# An antibody Fv and its mutants against a Bradyrhizobium DUF2188 protein

The starting design is an antibody Fv modelled against a DUF2188 domain-containing protein from Bradyrhizobium.

Starting design: VH: EVQLVQSGAEVKKPGSSVKVSCKASGGTFRDSRISWVRQAPGQGLEWMGVIVVIYEVKDYAQKFQGRVTITADESTSTAYMELSSLRSEDTAVYYCARGDYDDFYYIFDYWGQGTLVTVSS VL: NFMLTQPHSVSESPGKTVTISCTRSSGSITDRYVQWYQQRPGSAPTTVIYRNNERLSGVPDRFSGSIDSSSNSASLTISGLKTEDEADYYCQSGEFFKSYAVFGGGTKLTVL

Target, possibly one domain of the full protein: MMQQYRAYLVGENGVFRSAEAFEAPSDSSALAFAKQFTRLGKVEVWQLGRKVAVLESEQSRPPEPSRPTLTRQ

The two are predicted to dock like this:
Amino acid sequence: MMQQYRAYLVGENGVFRSAEAFEAPSDSSALAFAKQFTRLGKVEVWQLGRKVAVLESEQSRPPEPSRPTLTRQ
Amino acid sequence: EVQLVQSGAEVKKPGSSVKVSCKASGGTFRDSRISWVRQAPGQGLEWMGVIVVIYEVKDYAQKFQGRVTITADESTSTAYMELSSLRSEDTAVYYCARGDYDDFYYIFDYWGQGTLVTVSS
Amino acid sequence: NFMLTQPHSVSESPGKTVTISCTRSSGSITDRYVQWYQQRPGSAPTTVIYRNNERLSGVPDRFSGSIDSSSNSASLTISGLKTEDEADYYCQSGEFFKSYAVFGGGTKLTVL
């Protein structure tokens, strides 16, 4: 059963810089997907008014493309 | 080499639905991010939505939210896009396009051949 | 929530060089990678340039991409133009955290 989630990229002052609404079948899948964005900063994952998790930043550097390799041939 | 082969052209009446398939071969389907992009006659490319197969995560362009459903079947390595409540302005060529599941920038490395969907009264 | 603007058409003679621009309406062009796709009439798009300036395997050296932060634009440059380069060209960028792709309006390249 697909469920609606929102992921928020949290800025330095705690203000949400970006948000993404997406569907996933479970909290586990949603968090695995959202973990990829922690290279950009702290990520909060929400389902409506429920905060599912806060994923801490992996790196404090300013955002750069974290996966420059294009293909998996 | 990844190849994406889409289902054939369709002619539909307004108010109906269409489901287009995109079969992948030559790679690991589970590692794919499959997007759907359409192109109306004489117009540019328009992104509709995506499925990240490994996580079964889906995201849709706001314009299509509520009318589009994107799914994948790992056992057949096939992605599907279903567009409902068709209107004449939905007449377009529909493409599937692939990228890696962990690509943050929506780089498309392989494209399907396209499926013409004609909506006529 | 940005747009990518391309000229509607460009033309140039065989053997010459053409540059197709792609201007971002809001935010910085340097915030996101820019891709370029070639679409010949009646065919699906094919990827030419990714990550601003990297050629996909099999794309000739005469295709190159660049970024100009002062004009907030990306460019596709095709040198040594051949008649087979006649096609529509689309720039594309992604919203880094918003999982969607933004395409430019496309540029029809006519060779001669």

Numbering runs sequentially along each chain. Binder residues are marked VH or VL, and unmarked residues belong to the target.

In CDR-H2, VH Y55 and VH V57 lie against the target's helix at F33, while VH K58 pairs its backbone with strand residue E23. In CDR-H3, VH F104 meets Q36 and F37. From CDR-L3, VL F97 nestles between the strands and the helix, and VL S99 hydrogen-bonds to E20. VH D109, VL Y50 and VL L56 gather around L70 in the target's tail.

Every effect on binding described here, like every structure, comes from computation rather than measurement. Each mutant is made from and ranked against the working design, the best so far, which changes only when a mutant outranks it.

## VH F104Y and VH Y105D

What comes of adding a hydroxyl and a negative charge to CDR-H3?

Prediction: Computed binding goes up, and both mutations enter the working design. VH Y104 lies against R39, whereas the phenylalanine met Q36 and F37. VH D105 only grazes P65, where the tyrosine rested. A more polar loop may suit the nearby arginine, but neither mutation can be credited alone.

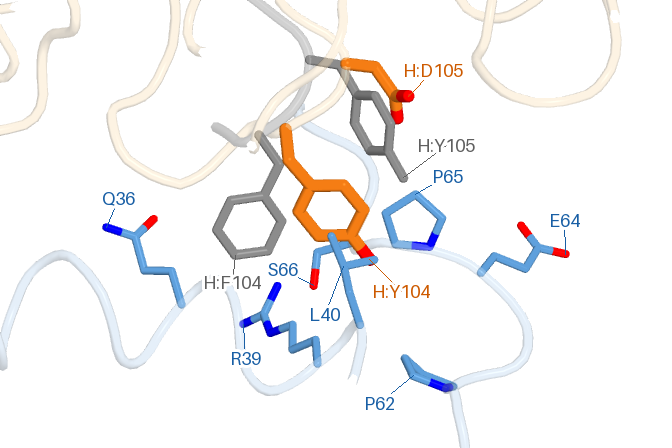
VH F104Y and VH Y105D near Q36, R39 and P65, with old side chains gray, new ones orange and target residues blue. Here and below, any dashes link polar atoms that lie close in one sampled model; the discussion ignores those that don't recur across predictions.

## VL F97W and VL S99G

How does CDR-L3 fare with a larger ring and a glycine?

Prediction: The mutant is far less likely to bind, by the model. No reliable pose emerges, so only the old contacts offer clues. Tryptophan may fit poorly among L9, E20 and F37, and glycine cannot supply the serine's side-chain hydrogen bond to E20.

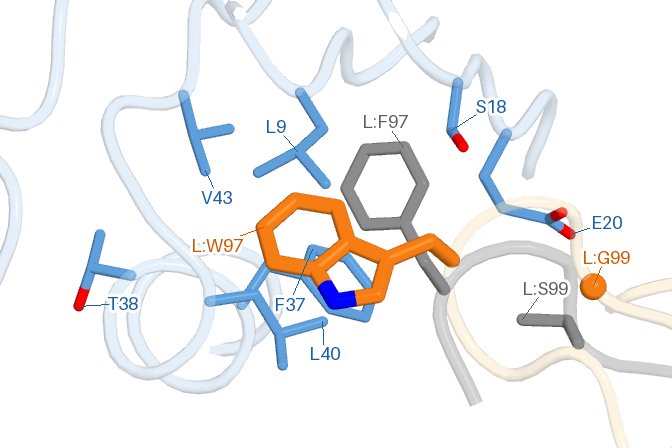
VL F97W and VL S99G, overlaid on the earlier pose near L9, E20 and F37.

## VH K58I and VL K98Y

What if two lysines give way to uncharged side chains?

Prediction: Computed binding falls steeply, and the Fv's placement becomes uncertain. VH K58 had touched M2 and paired with the E23 backbone, while VL K98 only skimmed S18, A19 and E20. The VH site seems to have more to lose, though the effects are not separated.

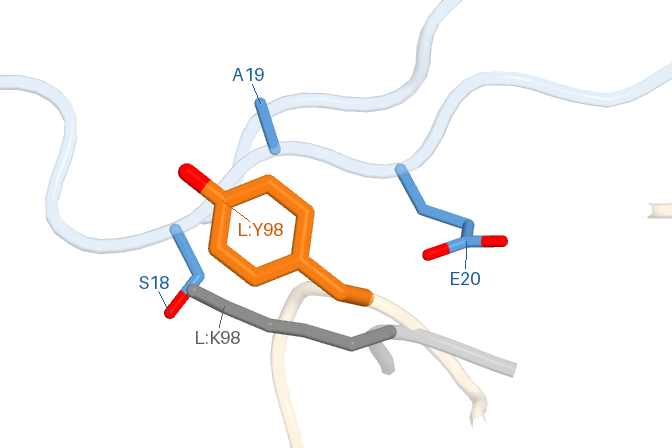
VL K98Y, overlaid on the earlier pose beside S18, A19 and E20.

## VH Y101T and VL R51D

Does a smaller CDR-H3 residue with a charge reversal in CDR-L2 help or hurt?

Prediction: The pair is expected to hurt. VL R51 lay along R67 and hydrogen-bonded to the S66 backbone, but the aspartate hardly reaches R67. VH T101 loses a faint contact with Q36, and the Fv shifts, bringing VL F96 against L9. The arginine's reach may be worth more than relief from charge repulsion.

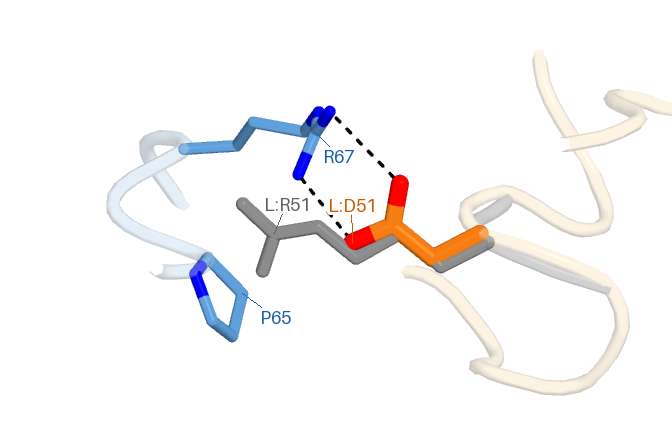
VL R51D near P65 and R67, with the old binder overlaid on the new pose.

## VH K58W, VL L56W and VL F97T

What do two tryptophans and a threonine do together?

Prediction: They send computed binding sharply down, leaving no trustworthy pose. The original residues held separate patches: VH K58 at M2 and E23, VL L56 at L70, and VL F97 between strands and helix. Threonine probably underfills that last, largely nonpolar site, but any of the mutations could contribute.

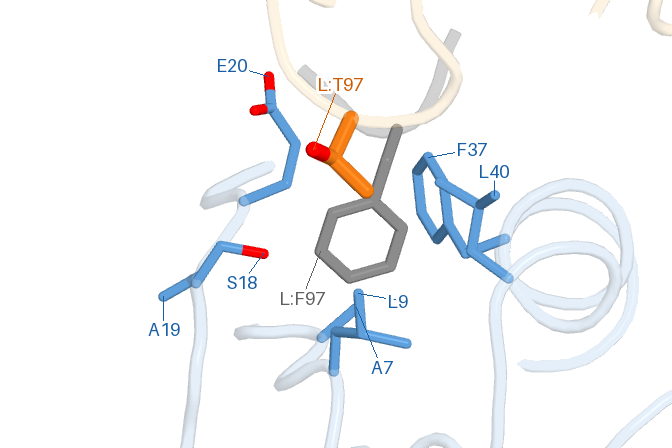
VL F97T among A7, L9, F37 and L40.

## VH D109L and VL S99L

What happens when leucine replaces two polar residues?

Prediction: Binding becomes less likely, by the model. VH L109 loses the aspartate's contact with L70. VL L99 keeps the backbone hydrogen bond to E20 but trades the side-chain bond for packing against E20 and F33. Either loss could matter.

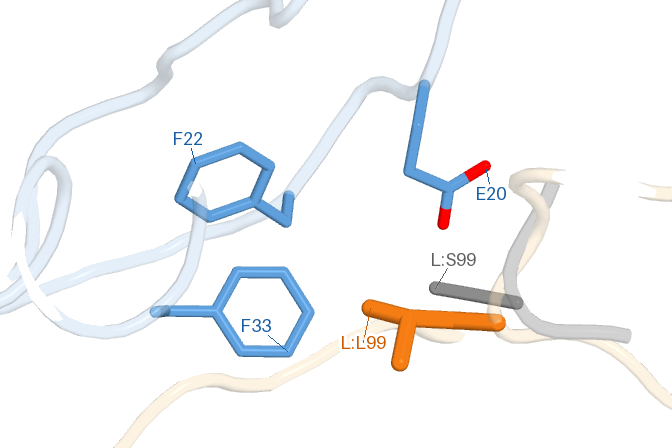
VL S99L beside E20, F22 and F33.

## VH E56G and VL S99L

How does the same VL leucine fare alongside a glycine in CDR-H2?

Prediction: Computed binding stays about level, so the working design stands. VL L99 makes the same trade, and VH G56 only brushes P25, where the glutamate rested. This hints that VH D109L caused the previous drop, although the present mutations could offset each other.

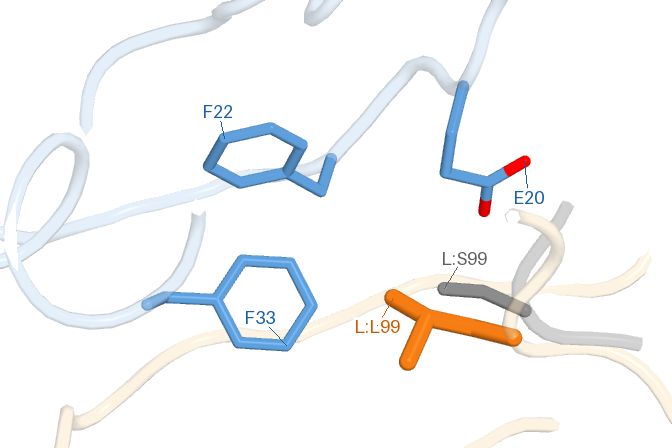
VL S99L with E20, F22 and F33.

## VH K58Y and VL L56W

What do aromatic rings bring to CDR-H2 and CDR-L2?

Prediction: Computed binding goes down. VH Y58 preserves the M2 contact and E23 backbone pairing, but VL W56 leaves L70 and merely grazes R72. The Fv shifts, gaining contacts at S29, E20 and F37 while losing a hydrogen bond from VL S99 to E20. Leucine may fit against L70 better than a broad ring does.

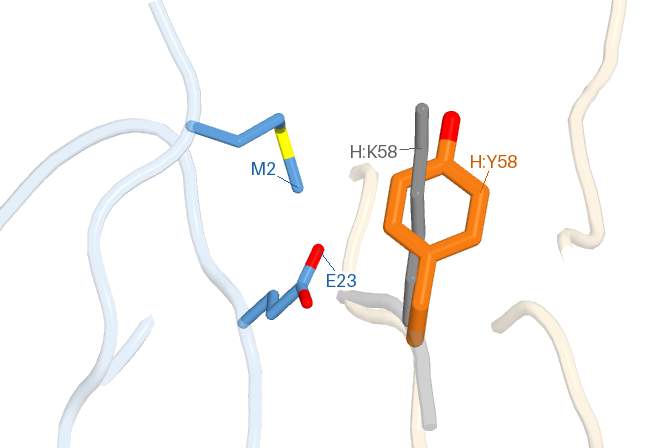
VH K58Y beside M2 and E23.

## VH Y104Q, VH D109F and VL F97I

What follows from removing two rings and adding one elsewhere?

Prediction: The combination is expected to hurt badly. The model cannot place this mutant with confidence, so the fate of the old contacts at R39, L70 and the VL F97 site is unknown. Isoleucine is nonpolar, but its branch near the backbone may suit that site poorly.

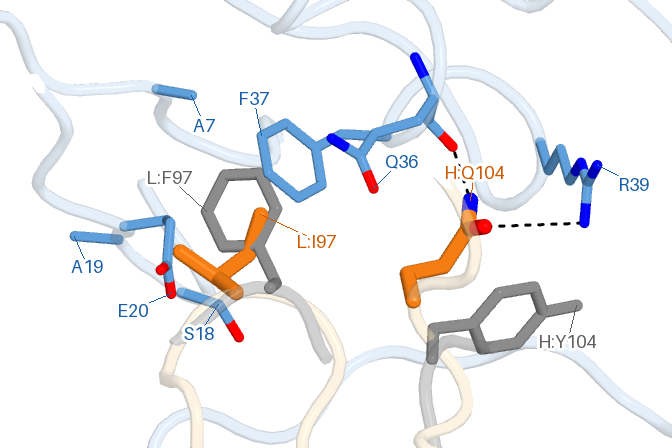
VL F97I and VH Y104Q near E20, Q36, F37 and R39.

## VH K58H and VL Y33V

How do histidine and valine serve at these sites?

Prediction: Modelled binding drops a long way, with no dependable pose. Valine may be too short to reach P65 as VL Y33 did. Histidine could in principle keep the backbone pairing with E23, so the old contacts do not explain the size of the drop.

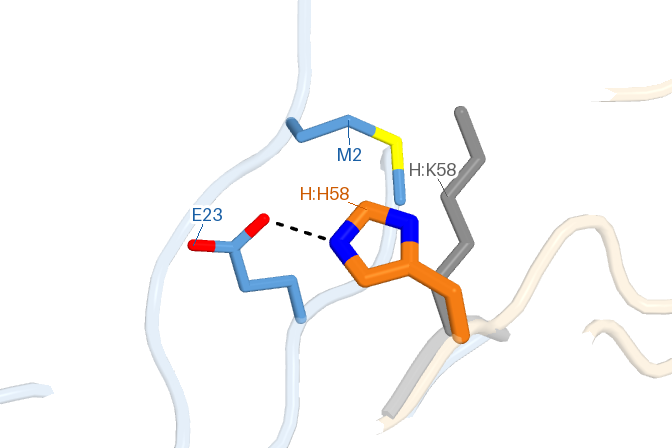
VH K58H next to M2 and E23.

## VH K58I and VH Y104F

What if isoleucine in CDR-H2 accompanies a return to phenylalanine in CDR-H3?

Prediction: By the model, binding is much less likely, and the pose is unresolved. The old residues met M2, E23 and R39. Since the starting design docks with VH F104, suspicion falls on VH K58I, which also featured in an earlier steep fall.

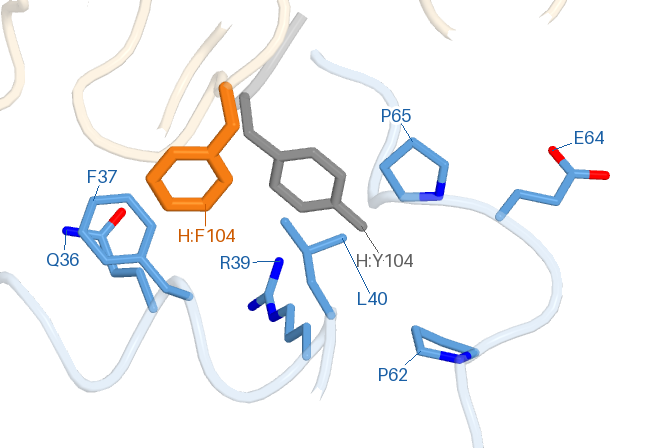
VH Y104F, overlaid on the earlier pose near Q36, F37 and R39.

## VH D59Y, VH Y104Q and VL F97L

What results from tyrosine, glutamine and leucine across three loops?

Prediction: There is little change in computed binding, and the mutations are not kept. VL L97 retains L9, E20 and F37 from the phenylalanine's wider patch, and VH Q104 meets Q36 instead of R39. VH Y59 removes a negative charge near E20, while the pose shifts and VL S99 loses a hydrogen bond to E20. Gains and losses may cancel.

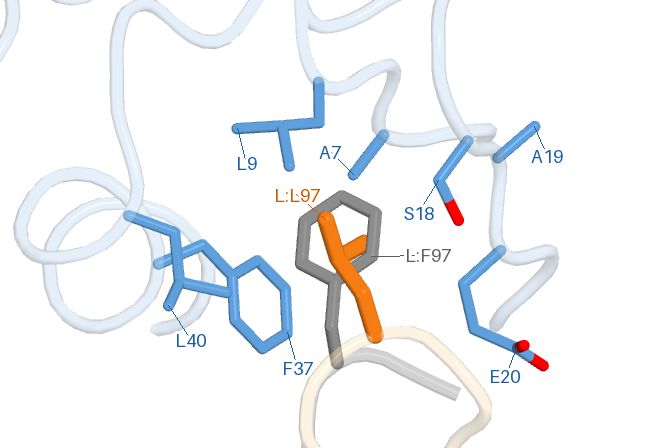
VL F97L among L9, E20 and F37.

## VH Y104R, VL R51K and VL S57T

How does a CDR-H3 arginine combine with two conservative CDR-L2 swaps?

Prediction: Together they lower computed binding. In a shifted pose, VH R104 forms a salt bridge with the target's E58 but sits close to positively charged R39. VL K51 loses the arginine's hold on S66 and R67, and VL T57 loses the serine's light touch on the tail. The new bridge apparently cannot cover these costs.

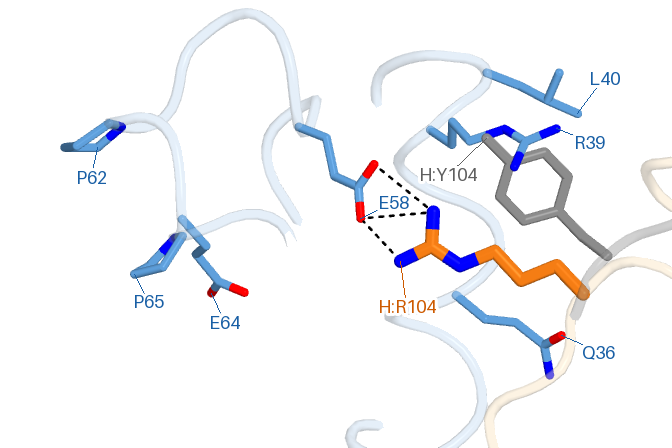
VH Y104R near the target's Q36, R39 and E58.

## VL Y50I and VL S99K

What is the effect of a framework isoleucine with a CDR-L3 lysine?

Prediction: This mutant is less likely to bind, by the model, and its pose is in doubt. VL Y50 only brushed P68, whereas VL S99 hydrogen-bonded to E20. Lysine complements that glutamate's charge but may be too long to take the serine's place.

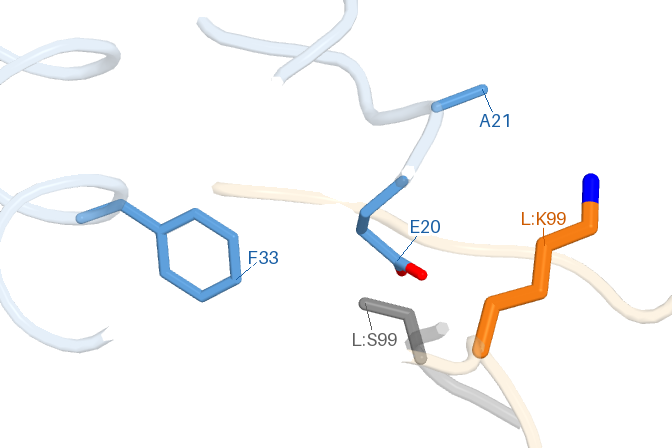
VL S99K beside E20, A21 and F33.

## VH D59E, VL Y33D and VL F96P

What do a longer acid, a new acid and a proline do?

Prediction: They are expected to help, and all three join the working design. VL D33 exchanges the tyrosine's P65 contact for a salt bridge with R67. VL P96 rests against L40, whereas the phenylalanine only skimmed Q36 and F37. VH E59 touches E20 despite their shared charge. Elsewhere, VH I107 meets L70 and VL Y50 hydrogen-bonds to its backbone, so a closer fit to the tail plausibly contributes.

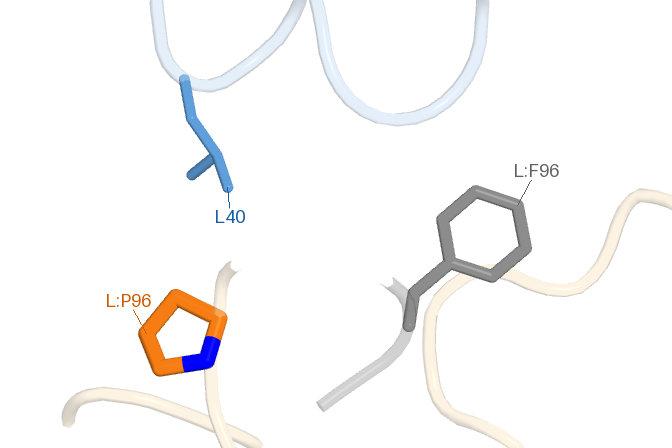
VL F96P beside L40, with the old binder overlaid on the new pose.

## VH V57N and VL F97Q

What happens when amides replace two nonpolar side chains?

Prediction: Computed binding plunges, and no convincing pose remains. VH V57 lay against F22, A24 and F33, and the neighbours of VL F97 included L9, F37 and L40. Burying amides there would probably cost hydrogen bonds to water with little in return.

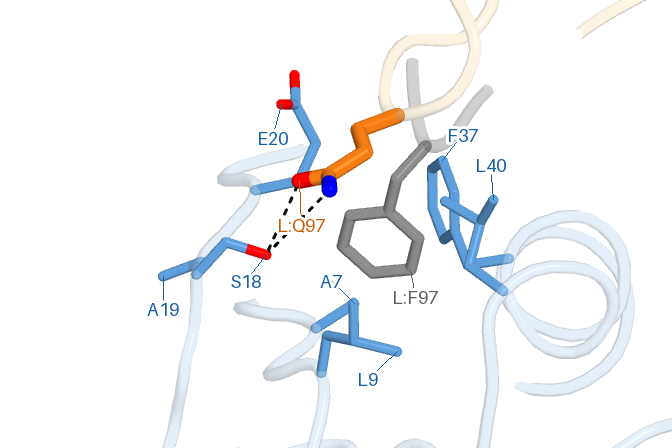
VL F97Q among L9, F37 and L40.

## VH Y104E and VL S99T

How does a CDR-H3 glutamate fare with a CDR-L3 threonine?

Prediction: Computed binding declines. VH E104 gains a salt bridge with R39 but gives up Q36. VL T99 touches F33 and keeps the side-chain hydrogen bond to E20, though not the backbone one. VH E1 reaches Q73, while VH Y55 loses a backbone bond to S29. Charge pairing seems not to repay the losses.

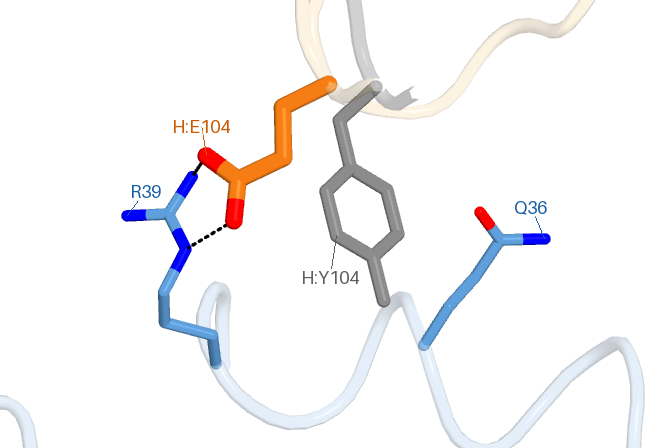
VH Y104E with Q36 and R39.

## VH V57A and VH E59D

What comes of shortening two CDR-H2 side chains?

Prediction: Binding is more likely, by the model, and both mutations are kept. VH A57 retains F33 but releases F22 and A24, while the restored VH D59 takes up F22 and stays near E20. Packing is gained at S29, K35 and Q73, although VH Y55 leaves F33 and CDR-L3 loses hydrogen bonds to A19 and E20. Smaller side chains may let the loop settle better, but these mixed changes give no clear explanation.

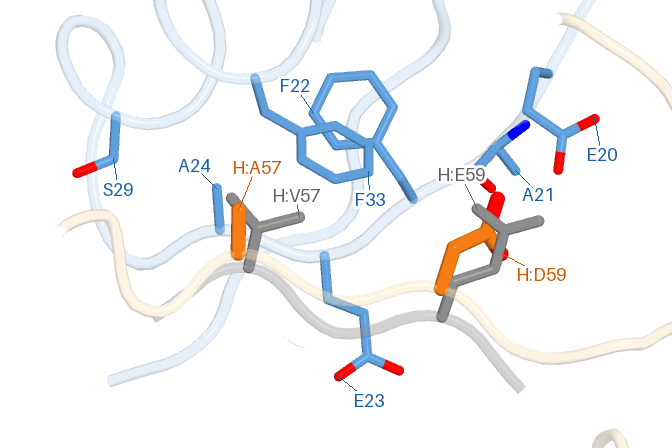
VH V57A and VH E59D near E20, F22, A24 and F33.

## The resulting design

The best design overall carries VH V57A, VH F104Y, VH Y105D, VL Y33D and VL F96P. Its computed binding is far above the starting design's, and its interface is modelled with confidence.

Final design: VH: EVQLVQSGAEVKKPGSSVKVSCKASGGTFRDSRISWVRQAPGQGLEWMGVIVVIYEAKDYAQKFQGRVTITADESTSTAYMELSSLRSEDTAVYYCARGDYDDYDYIFDYWGQGTLVTVSS VL: NFMLTQPHSVSESPGKTVTISCTRSSGSITDRDVQWYQQRPGSAPTTVIYRNNERLSGVPDRFSGSIDSSSNSASLTISGLKTEDEADYYCQSGEPFKSYAVFGGGTKLTVL

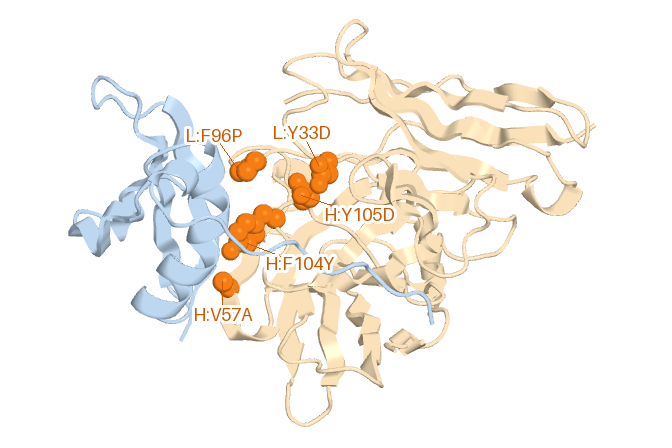
The whole final complex, with the target pale blue, the binder pale orange and side chains that differ from the start as orange spheres.

## What this target wants from a binder

Because the mutations come in groups, preferences at single positions are inferences.

Between the strands and helix, the predictions favor phenylalanine at VL 97. Leucine is tolerated in one combination, while tryptophan, isoleucine, threonine and glutamine all accompany steep falls. Along the strand, they favor lysine at VH 58, beside M2 and E23, and serine at VL 99, where no replacement accompanies a gain.

At the helix, the favored set is a small nonpolar residue at VH 57 against F33, tyrosine at VH 104 against K35 and Q36, and proline at VL 96 against F37 and L40. Acids suit the target's arginines: in the final model, VH D103, VH D105 and VL D33 form salt bridges with R67, and VH D105 also pairs with R39. Along the tail, the predictions favor keeping VL Y50, VL L56 and VH I107 around L70, with VL R51 hydrogen-bonding to the target's backbone.

They argue against amides on the nonpolar patches, tryptophan at VL 56 and large hydrophobic residues at VH 109. They also discourage choosing by charge alone, since VL R51D, VL S99K and VH Y104E all look complementary, yet each belongs to a mutant with lower computed binding.